# An antibody Fv against a Veillonella phage protein

The target is a phage protein from Veillonella, possibly a single domain of it. The site is a largely helical surface with adjoining loops, where hydrophobic side chains lie among a few charged ones.

Target sequence: MKKIECNYFGQGQYIYFNISRLAQLEQAIGVKAMELITTVPGLTELLHAFSIGLAHEQRQTPNWYANRIDELLEEGVTFDELSTVVLKALIGSGLLGKKAYAMAFPDEAVESDNEEVKN

Starting Fv: VH: QVQLVQSGAEVKKPGSSVKVSCKASGYIYGIIIINWVRQAPGQGLEWMGRVNPEYGKADYAEKFKKRVTITADKSTSTAYMELSSLRSEDTAVYYCARLNLVTLGFDYWGQGTLVTVSS VL: EIVLTQSPDFQSVTPKEKVTITCSANSAIDDLYWYQQKPDQSPKLWVHGTSNLASGVPSRFSGSGSGTDFTLTINSLEAEDAATYYCHHNEDDEWTFGGGTKVEIK

Modelled complex:
């Protein structure tokens, strides 16, 4: 899985999803993680995603994240910017497969002289 | 709803350059990857290249690599395709299209920009 | 470079009859894509992942195939299906389209 830089809630933080965190997210929001990638995340879904995906940085509730997001919106951060970070972390879990991952994160493609990659 | 809106039709002389713009508008989730595809009158589709605006990385079809430059402005959600050293066979409709990372298909297309190269 | 060869280039078909379009690759690919294009319009994604119909595509369409041989089928042609169909691959770093198959109502 790929760790996505996320400075919105603290300097130098990273958000990521492994299988355990994906399962927790699905249980919390009542829909499959794939549906978050194919549709626009709602506010509740976004808050749970931050709470779970940043649990190693701070153990905080969705409501704690809501209050921080209120401040960020006043500073000019957009809902689209926040949603993009979560979507990158979900794609970074590898849920969409190798091709999508490689296209989303091209800076991780080694200039491979001898690597065969279908994606 | 996502829309890709392209700049207007152009008439160019041989040897000149053309720069076509493609603005993504509406709600855009996740990572946007813009592709350029052209179609000469009565002919098929030709992929020219793509850009990942997040990284500024462009990839080019070999046929166009020496004459095409694809760029993006992340802050305006606008991609650009510039084709230099124009010839009469470059007369075509130029499309931009979004790569959908879930399906890996081009799910949204611009309206097309007719470029006519004539003396 | 992977070359996609479509067949036939053109077919004129009586309404309600079956249309079969083939796309052959010169080397194996995992997934094939189909696009529909009507005159003076942008292409539309029609089939992705070889067999998955894009949103809004009627169920009379189906995609199938694997390896080097792929098929788009219209099981009962309707007037609005008259269009040119292109296959496409994204297997490697040189993405290509097939030459197209124009389908007309006889």
């Amino acid at each position: 899985m790929k760790k996505i830089e996320c400075n919105y809630f603290g300097q130098g933080q990273y958000i990521y999803f492994n299988i355990s965190r994906l399962a927790q997210l699905e249980q919390a929001i009542g829909v499959k993680a794939m549906e978050l990638i194919t549709t626009v995340p709602g506010l509740t879904e976004l808050l749970h995603a931050f709470s779970i995906g940043l649990a190693h940085e701070q153990r905080q509730t969705p409501n704690w994240y809501a209050n921080r997001i209120d401040e960020l919106l006043e500073e000019g951060v957009t809902f689209d910017e926040l949603s993009t970070v979560v979507l990158k972390a979900l794609i970074g879990s590898g849920l969409l497969g190798k091709k999508a991952y490689a296209m989303a994160f091209p800076d991780e493609a080694v200039e491979s002289d001898n690597e065969e990659v279908k994606n | 709803q996502v829309q890709l809106v392209q700049s207007g039709a152009e008439v160019k002389k041989p040897g000149s350059s053309v720069k076509v713009s493609c603005k993504a508008s509406g709600y855009i989730y996740g990572i946007i990857i813009i592709n350029w595809v052209r179609q000469a009158p009565g002919q098929g589709l030709e992929w020219m290249g793509r850009v990942n605006p997040e990284y500024g990385k462009a990839d080019y079809a070999e046929k166009f690599k020496k004459r095409v430059t694809i760029t993006a402005d992340k802050s305006t959600s606008t991609a650009y395709m510039e084709l230099s050293s124009l010839r009469s066979e470059d007369t075509a409709v130029y499309y931009c299209a979004r790569l959908n990372l879930v399906t890996l298909g081009f799910d949204y297309w611009g309206q097309g920009t007719l470029v006519t190269v004539s003396s | 470079e992977i070359v996609l060869t479509q067949s036939p280039d053109f077919q004129s078909v009586t309404p309600k009859e079956k249309v079969t379009i083939t796309c052959s690759a010169n080397s194996a690919i995992d997934d094939l894509y189909w696009y529909q294009q009507k005159p003076d319009q942008s292409p539309k994604l029609w089939v992705h992942g070889t067999s998955n119909l894009a949103s809004g595509v009627p169920s009379r369409f189906s995609g199938s195939g694997s390896g080097t041989d792929f098929t788009l089928t219209i099981n009962s042609l309707e007037a609005e299906d008259a269009a040119t169909y292109y296959c496409h691959h994204n297997e490697d770093d040189e993405w290509t389209f097939g030459g197209g198959t124009k389908v007309e109502i006889k």

Numbering runs sequentially along each chain and follows no antibody scheme. All structures and effects on binding described here come from computation, not from experiment.

## Heavy-chain CDR3 and CDR2 along the target's 99–106 stretch

The first design combines heavy-chain Pro53Val and Leu104Phe, and it scores above the start. Leu104 rests against target Lys99 and Ala100, and the larger phenylalanine also reaches Met103. Position 53 makes no lasting contact as either residue, though removing proline may let the loop settle differently. Elsewhere, the backbone of heavy-chain Gly30 gains a hydrogen bond to target Thr84. Neither mutation can be credited alone, and both are carried into the current lead.

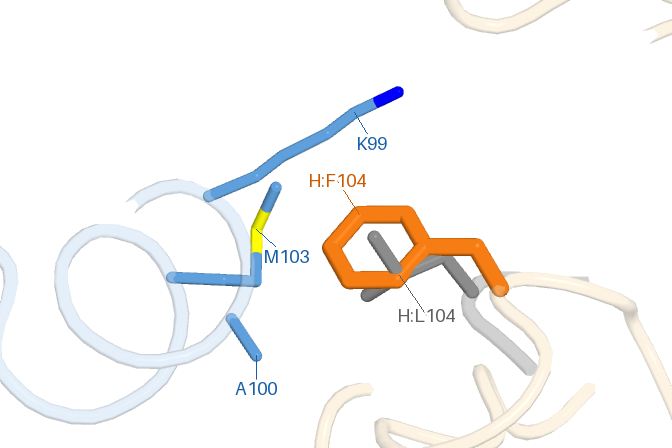
Heavy-chain Leu104Phe beside target Lys99, Ala100 and Met103, with the old side chain gray, the new one orange and target residues blue. In every panel, a dashed line is a polar contact in that particular model; the discussion ignores those that don't recur across predictions.

With heavy-chain Tyr55Ile and Leu101Tyr, predicted binding is much weaker. Tyr55 covers target Phe105 and Pro106, whereas isoleucine reaches only the proline. Tyr101 leaves target Met103 for Ile91 and Leu96, and heavy-chain Asn52 loses its hydrogen bond to the backbone of target Ala104. The grip on this stretch seems to loosen at several points.

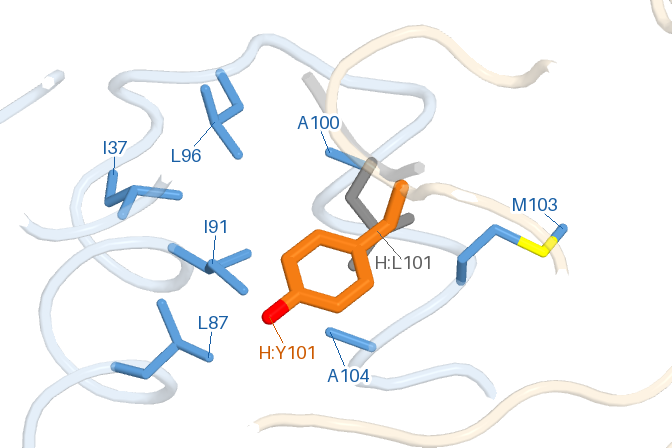
Heavy-chain Leu101Tyr among target Ile91, Leu96 and Met103.

Heavy-chain Glu54Asp and Phe104Leu leave predicted binding about the same, and the current lead stays. The shorter aspartate still forms the salt bridge to target Lys88, though it no longer lies along that side chain. Leu104 gives up target Met103, which suggests that the ring's extra contact matters little.

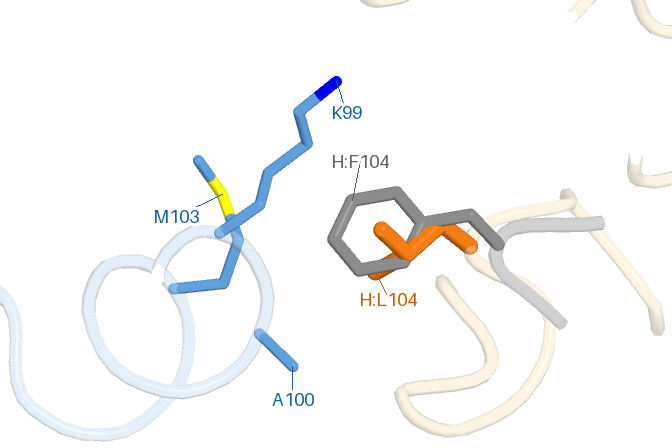
Heavy-chain Phe104Leu with target Lys99, Ala100 and Met103.

## Around target Thr84 and Lys88

For heavy-chain Ile28Lys and Gly30Arg, the predicted effect is strongly negative. Ile28 only grazes the target, while lysine settles against its Thr39. Arg30 hydrogen-bonds to target Thr84 and the Asp80 backbone, but the Fv shifts, and target Lys88 loses both its packing with heavy-chain Ile31 and its salt bridge to heavy-chain Glu54. There may be no room for a long side chain at 30 in the original pose.

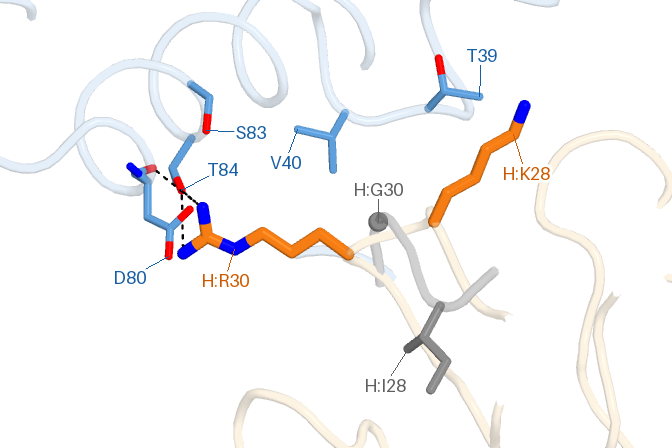
Heavy-chain Gly30Arg and Ile28Lys near target Thr39, Asp80 and Thr84, with the old binder overlaid on the new pose.

Pairing heavy-chain Glu54Asp with Tyr55Asp gives a design that scores far below the current lead. Asp54 keeps the bridge to target Lys88, but Asp55 loses target Phe105 and hardly reaches Pro106. Since Glu54Asp is tolerated in the earlier pairing, the likelier cause is placing a small charged group where a ring covers hydrophobic surface.

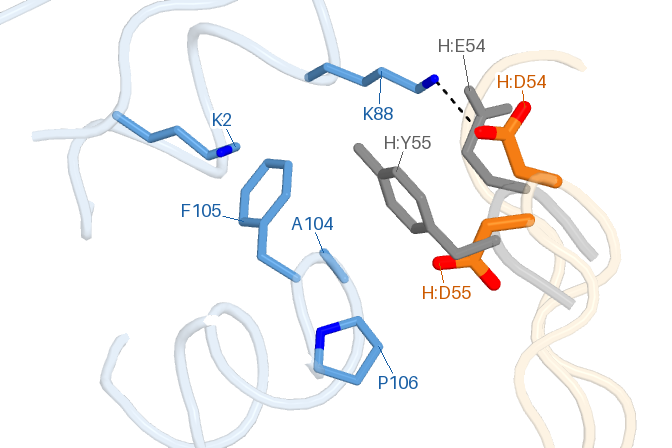
Heavy-chain Tyr55Asp and Glu54Asp near target Lys88, Phe105 and Pro106.

## The rim and the hydrophobic center

The next design carries heavy-chain Gly56Leu and Phe104Leu with light-chain Asp31Glu and Asp92Gly. Predicted binding is stronger, and all four pass into the current lead. Leu104 again lets go of target Met103, and the other three positions have no stable contact before or after. Light-chain Glu91 regains a salt bridge to target Lys99 that the first design lacks. An indirect effect on loop shape is plausible, but the contacts do not settle the cause.

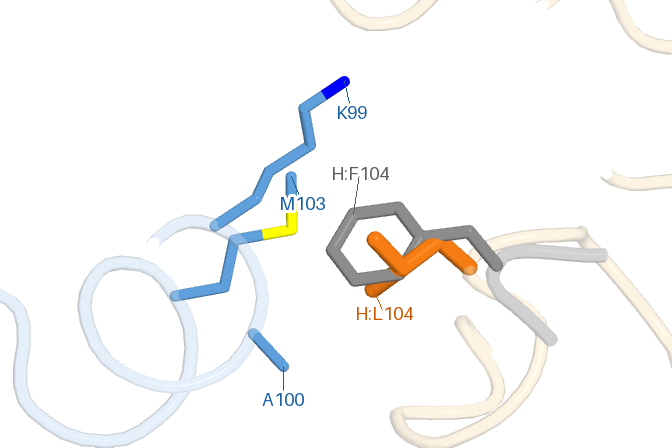
Heavy-chain Phe104Leu facing target Lys99, Ala100 and Met103.

Heavy-chain Tyr29Glu, Ile31Arg, Leu101Phe and Val102Phe together score far below the current lead. No reliable pose emerges, so only the old contacts can be read. Tyr29 lies on target Val40, Pro41, Asp80 and Leu87; Ile31 on target Lys88, Ala104 and Phe105; and Val102 on target Met34, Thr38 and Leu96. Adding charge and bulk to these mostly nonpolar contacts probably spoils the fit.

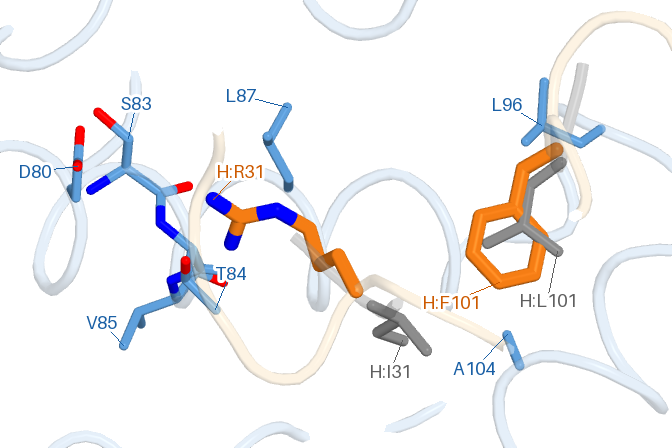
Heavy-chain Ile31Arg and Leu101Phe overlaid on the earlier pose, near target Thr84, Leu87 and Leu96.

Heavy-chain Tyr29Leu with light-chain Glu91Asn has an essentially neutral predicted effect and is not kept. Leucine holds target Val40, Asp80 and Leu87, losing Pro41 and the hydrogen bond to the Thr39 backbone. Asn91 cannot form a salt bridge to target Lys99, but light-chain Asp30 makes one and may compensate.

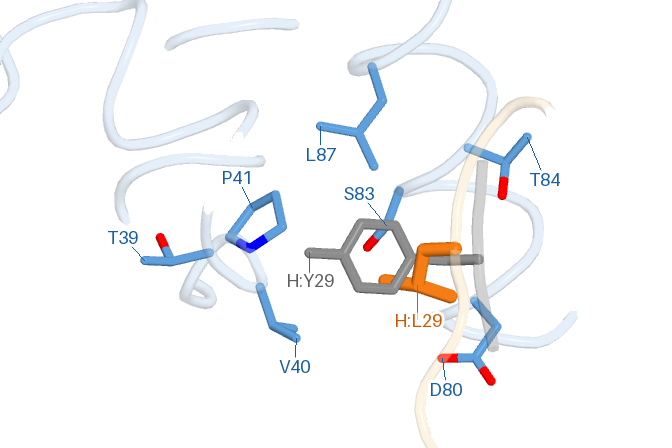
Heavy-chain Tyr29Leu against target Val40, Pro41 and Leu87.

Predicted binding is much weaker with heavy-chain Tyr29Val, Asn52Gln, Leu99Ile and Leu104Pro. Val29 reaches only target Ser83 and Leu87, leaving the Thr39–Pro41 loop. Gln52 keeps the hydrogen bond to the target backbone at Ala104 but loses the one at Met103, and Pro104 comes away from target Lys99 and Ala100. Ile99 still meets target Met103, so the other mutations are the likelier causes.

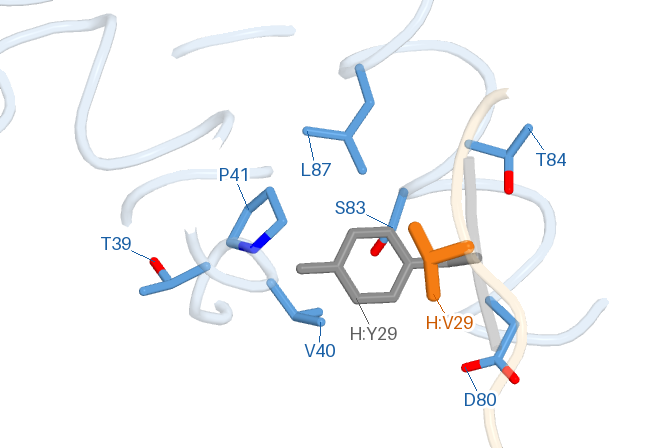
Heavy-chain Tyr29Val near target Val40, Ser83 and Leu87.

## Between target Lys88 and Pro106

Heavy-chain Tyr27Leu, Ile31Phe, Tyr55Phe and Leu104Phe have a negative predicted effect. Phe31 adds target Leu87 and Ile91 to its neighbors, Phe55 keeps the tyrosine's contacts, and Phe104 reaches target Met103. However, Leu27 only brushes target Val40, heavy-chain Tyr29 loses it, and the light-chain Glu91 salt bridge breaks. Extra bulk in the middle may be bought at the expense of the edges.

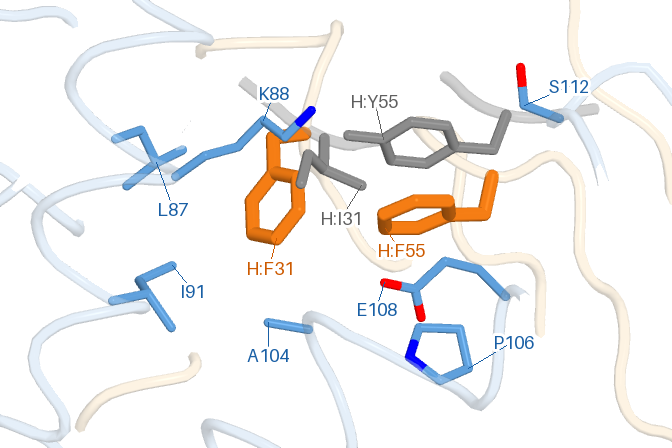
Heavy-chain Ile31Phe and Tyr55Phe with target Leu87, Lys88, Ile91 and Pro106.

A design with heavy-chain Ile31Tyr, Ile33Thr, Glu54Val and Leu104Ala scores far below the current lead. It cannot be placed on the target with confidence. Valine removes the charge that pairs with target Lys88, while threonine and alanine offer less hydrophobic surface to target Met103 and Ala100, respectively. Tyr31 may also crowd the space that isoleucine fills.

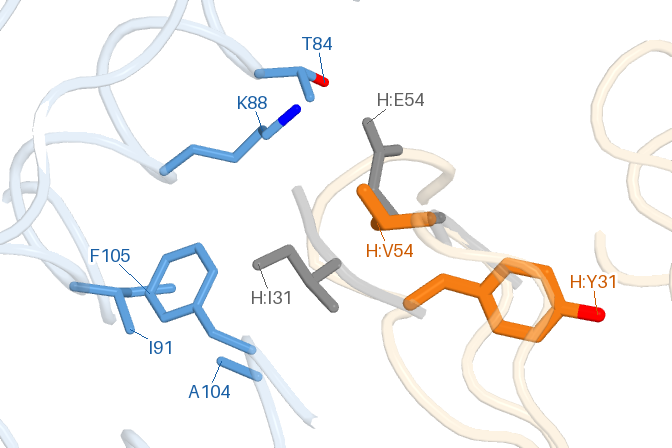
Heavy-chain Ile31Tyr and Glu54Val overlaid on the earlier pose, beside target Lys88, Ala104 and Phe105.

With heavy-chain Ile31Val, Asn52Phe, Glu54Gly and Leu99Trp, the predicted effect is sharply negative. The pose shifts, and Val31 trades target Lys88, Ala104 and Phe105 for Leu87. Phe52 and Trp99 both touch target Met103, but phenylalanine cannot supply asparagine's hydrogen bonds to the target backbone, and Gly54 has no salt bridge. These directional interactions probably help hold the Fv in register.

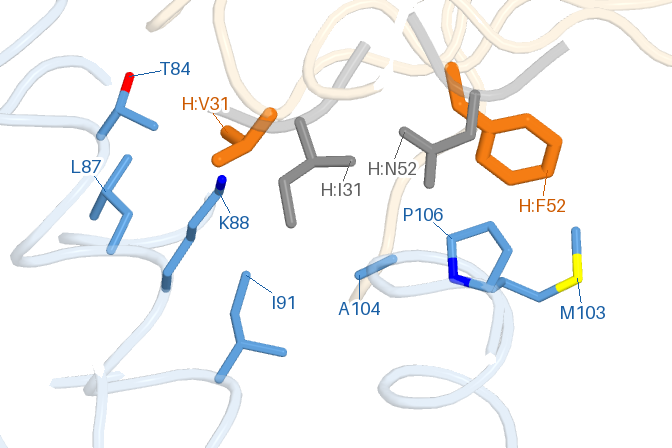
Heavy-chain Ile31Val and Asn52Phe near target Leu87, Met103, Ala104 and Pro106.

## Target Lys99 and the flanking loops

Light-chain Asp30Glu and Gly92Asp score level with the current lead, which stays. Asp30 only skims target Lys99, and neither new residue makes a stable contact. That lysine loses its bridge to light-chain Glu91 but gains a hydrogen bond to the light-chain Asn90 backbone. Restoring Asp92 at no evident cost suggests that the glycine is not essential.

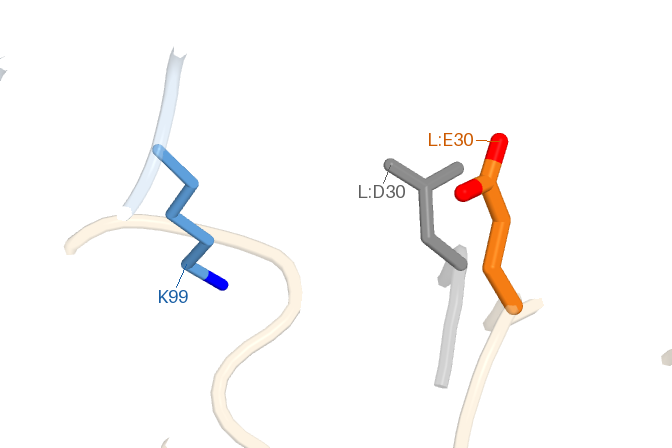
Light-chain Asp30Glu beside target Lys99.

Heavy-chain Tyr29Phe and Lys57Ile make little difference to predicted binding and are not carried forward. Without the hydroxyl, Phe29 loses the hydrogen bond to target Thr39 but still covers Val40, Pro41 and Leu87. As with leucine here, packing seems to count for more than that bond. Ile57 keeps target Pro106 and adds Asp107.

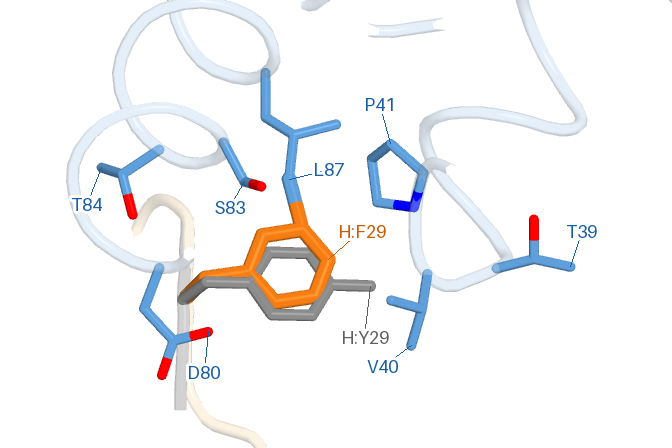
Heavy-chain Tyr29Phe with target Thr39, Val40, Pro41 and Leu87.

When heavy-chain Tyr55Ser joins light-chain Glu91Trp, predicted binding is weaker. Serine retains target Pro106 but loses Phe105, just as isoleucine does. Trp91 exchanges the salt bridge to target Lys99 for contact with Lys118, and light-chain Asp30 again takes over the bridge. That makes the missing ring at 55 the more probable cause.

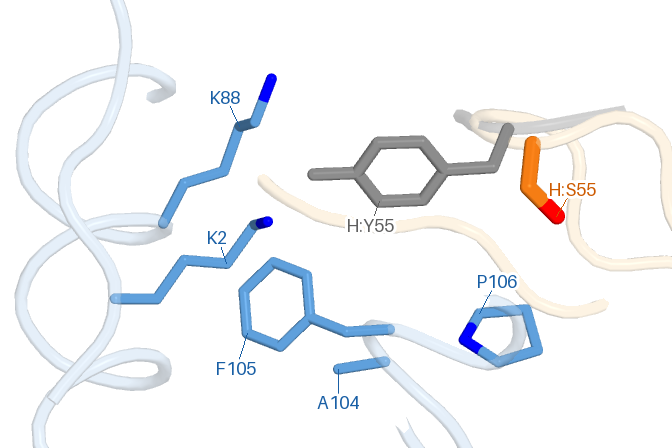
Heavy-chain Tyr55Ser next to target Phe105 and Pro106.

Heavy-chain Gly30Leu, Leu101Met and Leu104Val, together with light-chain Asn90Leu, have a large negative predicted effect. The complex has no dependable pose. Leu90 lacks the amide that hydrogen-bonds to target Lys99, and Leu30 adds bulk where the backbone approaches target Thr84. This echoes Gly30Arg, although neither design isolates the glycine.

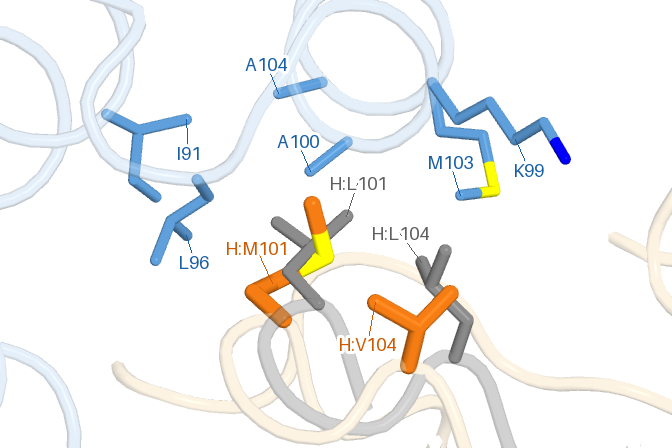
Heavy-chain Leu101Met and Leu104Val among target Leu96, Lys99, Ala100 and Met103.

Combining heavy-chain Tyr27Leu, Lys57Arg and Leu104Asp with light-chain Glu91Asp gives a design that scores below the current lead. Leu27 holds target Val40, Asp91 keeps the bridge to target Lys99, and Arg57 adds one to target Asp107. Asp104, however, loses target Ala100 and scarcely meets Lys99. Lost packing may outweigh the new charge pair, though Tyr27Leu could also contribute.

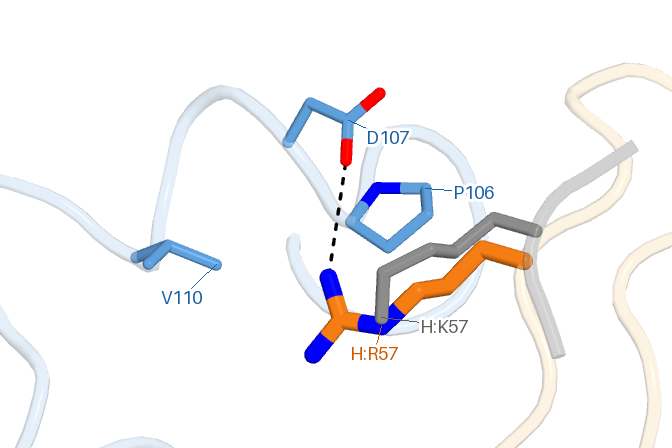
Heavy-chain Lys57Arg near target Pro106, Asp107 and Val110.

## The whole interface

The best design is the sixth, which scores far above the start and has a confidently predicted interface. It differs by heavy-chain Pro53Val and Gly56Leu and light-chain Asp31Glu and Asp92Gly, with heavy-chain 104 back at leucine. None of these four mutated residues steadily touches the target, so they presumably act through the loops that do.

Final Fv: VH: QVQLVQSGAEVKKPGSSVKVSCKASGYIYGIIIINWVRQAPGQGLEWMGRVNVEYLKADYAEKFKKRVTITADKSTSTAYMELSSLRSEDTAVYYCARLNLVTLGFDYWGQGTLVTVSS VL: EIVLTQSPDFQSVTPKEKVTITCSANSAIDELYWYQQKPDQSPKLWVHGTSNLASGVPSRFSGSGSGTDFTLTINSLEAEDAATYYCHHNEGDEWTFGGGTKVEIK

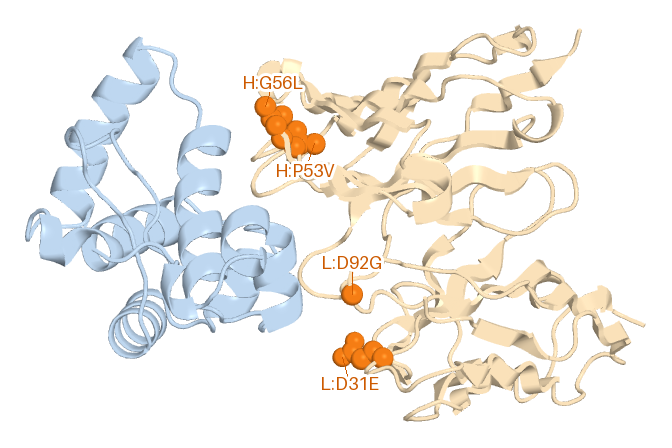
The final complex, with the target pale blue, the Fv pale orange and side chains that differ from the start as orange spheres.

The predictions favor a hydrophobic heavy-chain surface of well-matched size. That means a ring or leucine at 29 for target Val40 and Leu87, isoleucine at 31 for target Lys88, Ala104 and Phe105, an aromatic at 55 for target Phe105 and Pro106, and leucine or phenylalanine at 104 for target Lys99 and Ala100. Heavy-chain Ile33 and Leu99 and light-chain Trp95 surround target Met103, while heavy-chain Val102 meets target Met34, Thr38 and Leu96.

They also favor keeping the polar anchors: heavy-chain Gly30 against target Thr84, heavy-chain Asn52 on the target backbone, an acid at heavy-chain 54 for target Lys88, and a light-chain partner for target Lys99. Designs that put a side chain at heavy-chain 30, remove the ring at 55, or bring charge or much extra bulk into the hydrophobic center score lower, though always with several mutations at once. The most promising places for change appear to be the loop positions beside the contacts.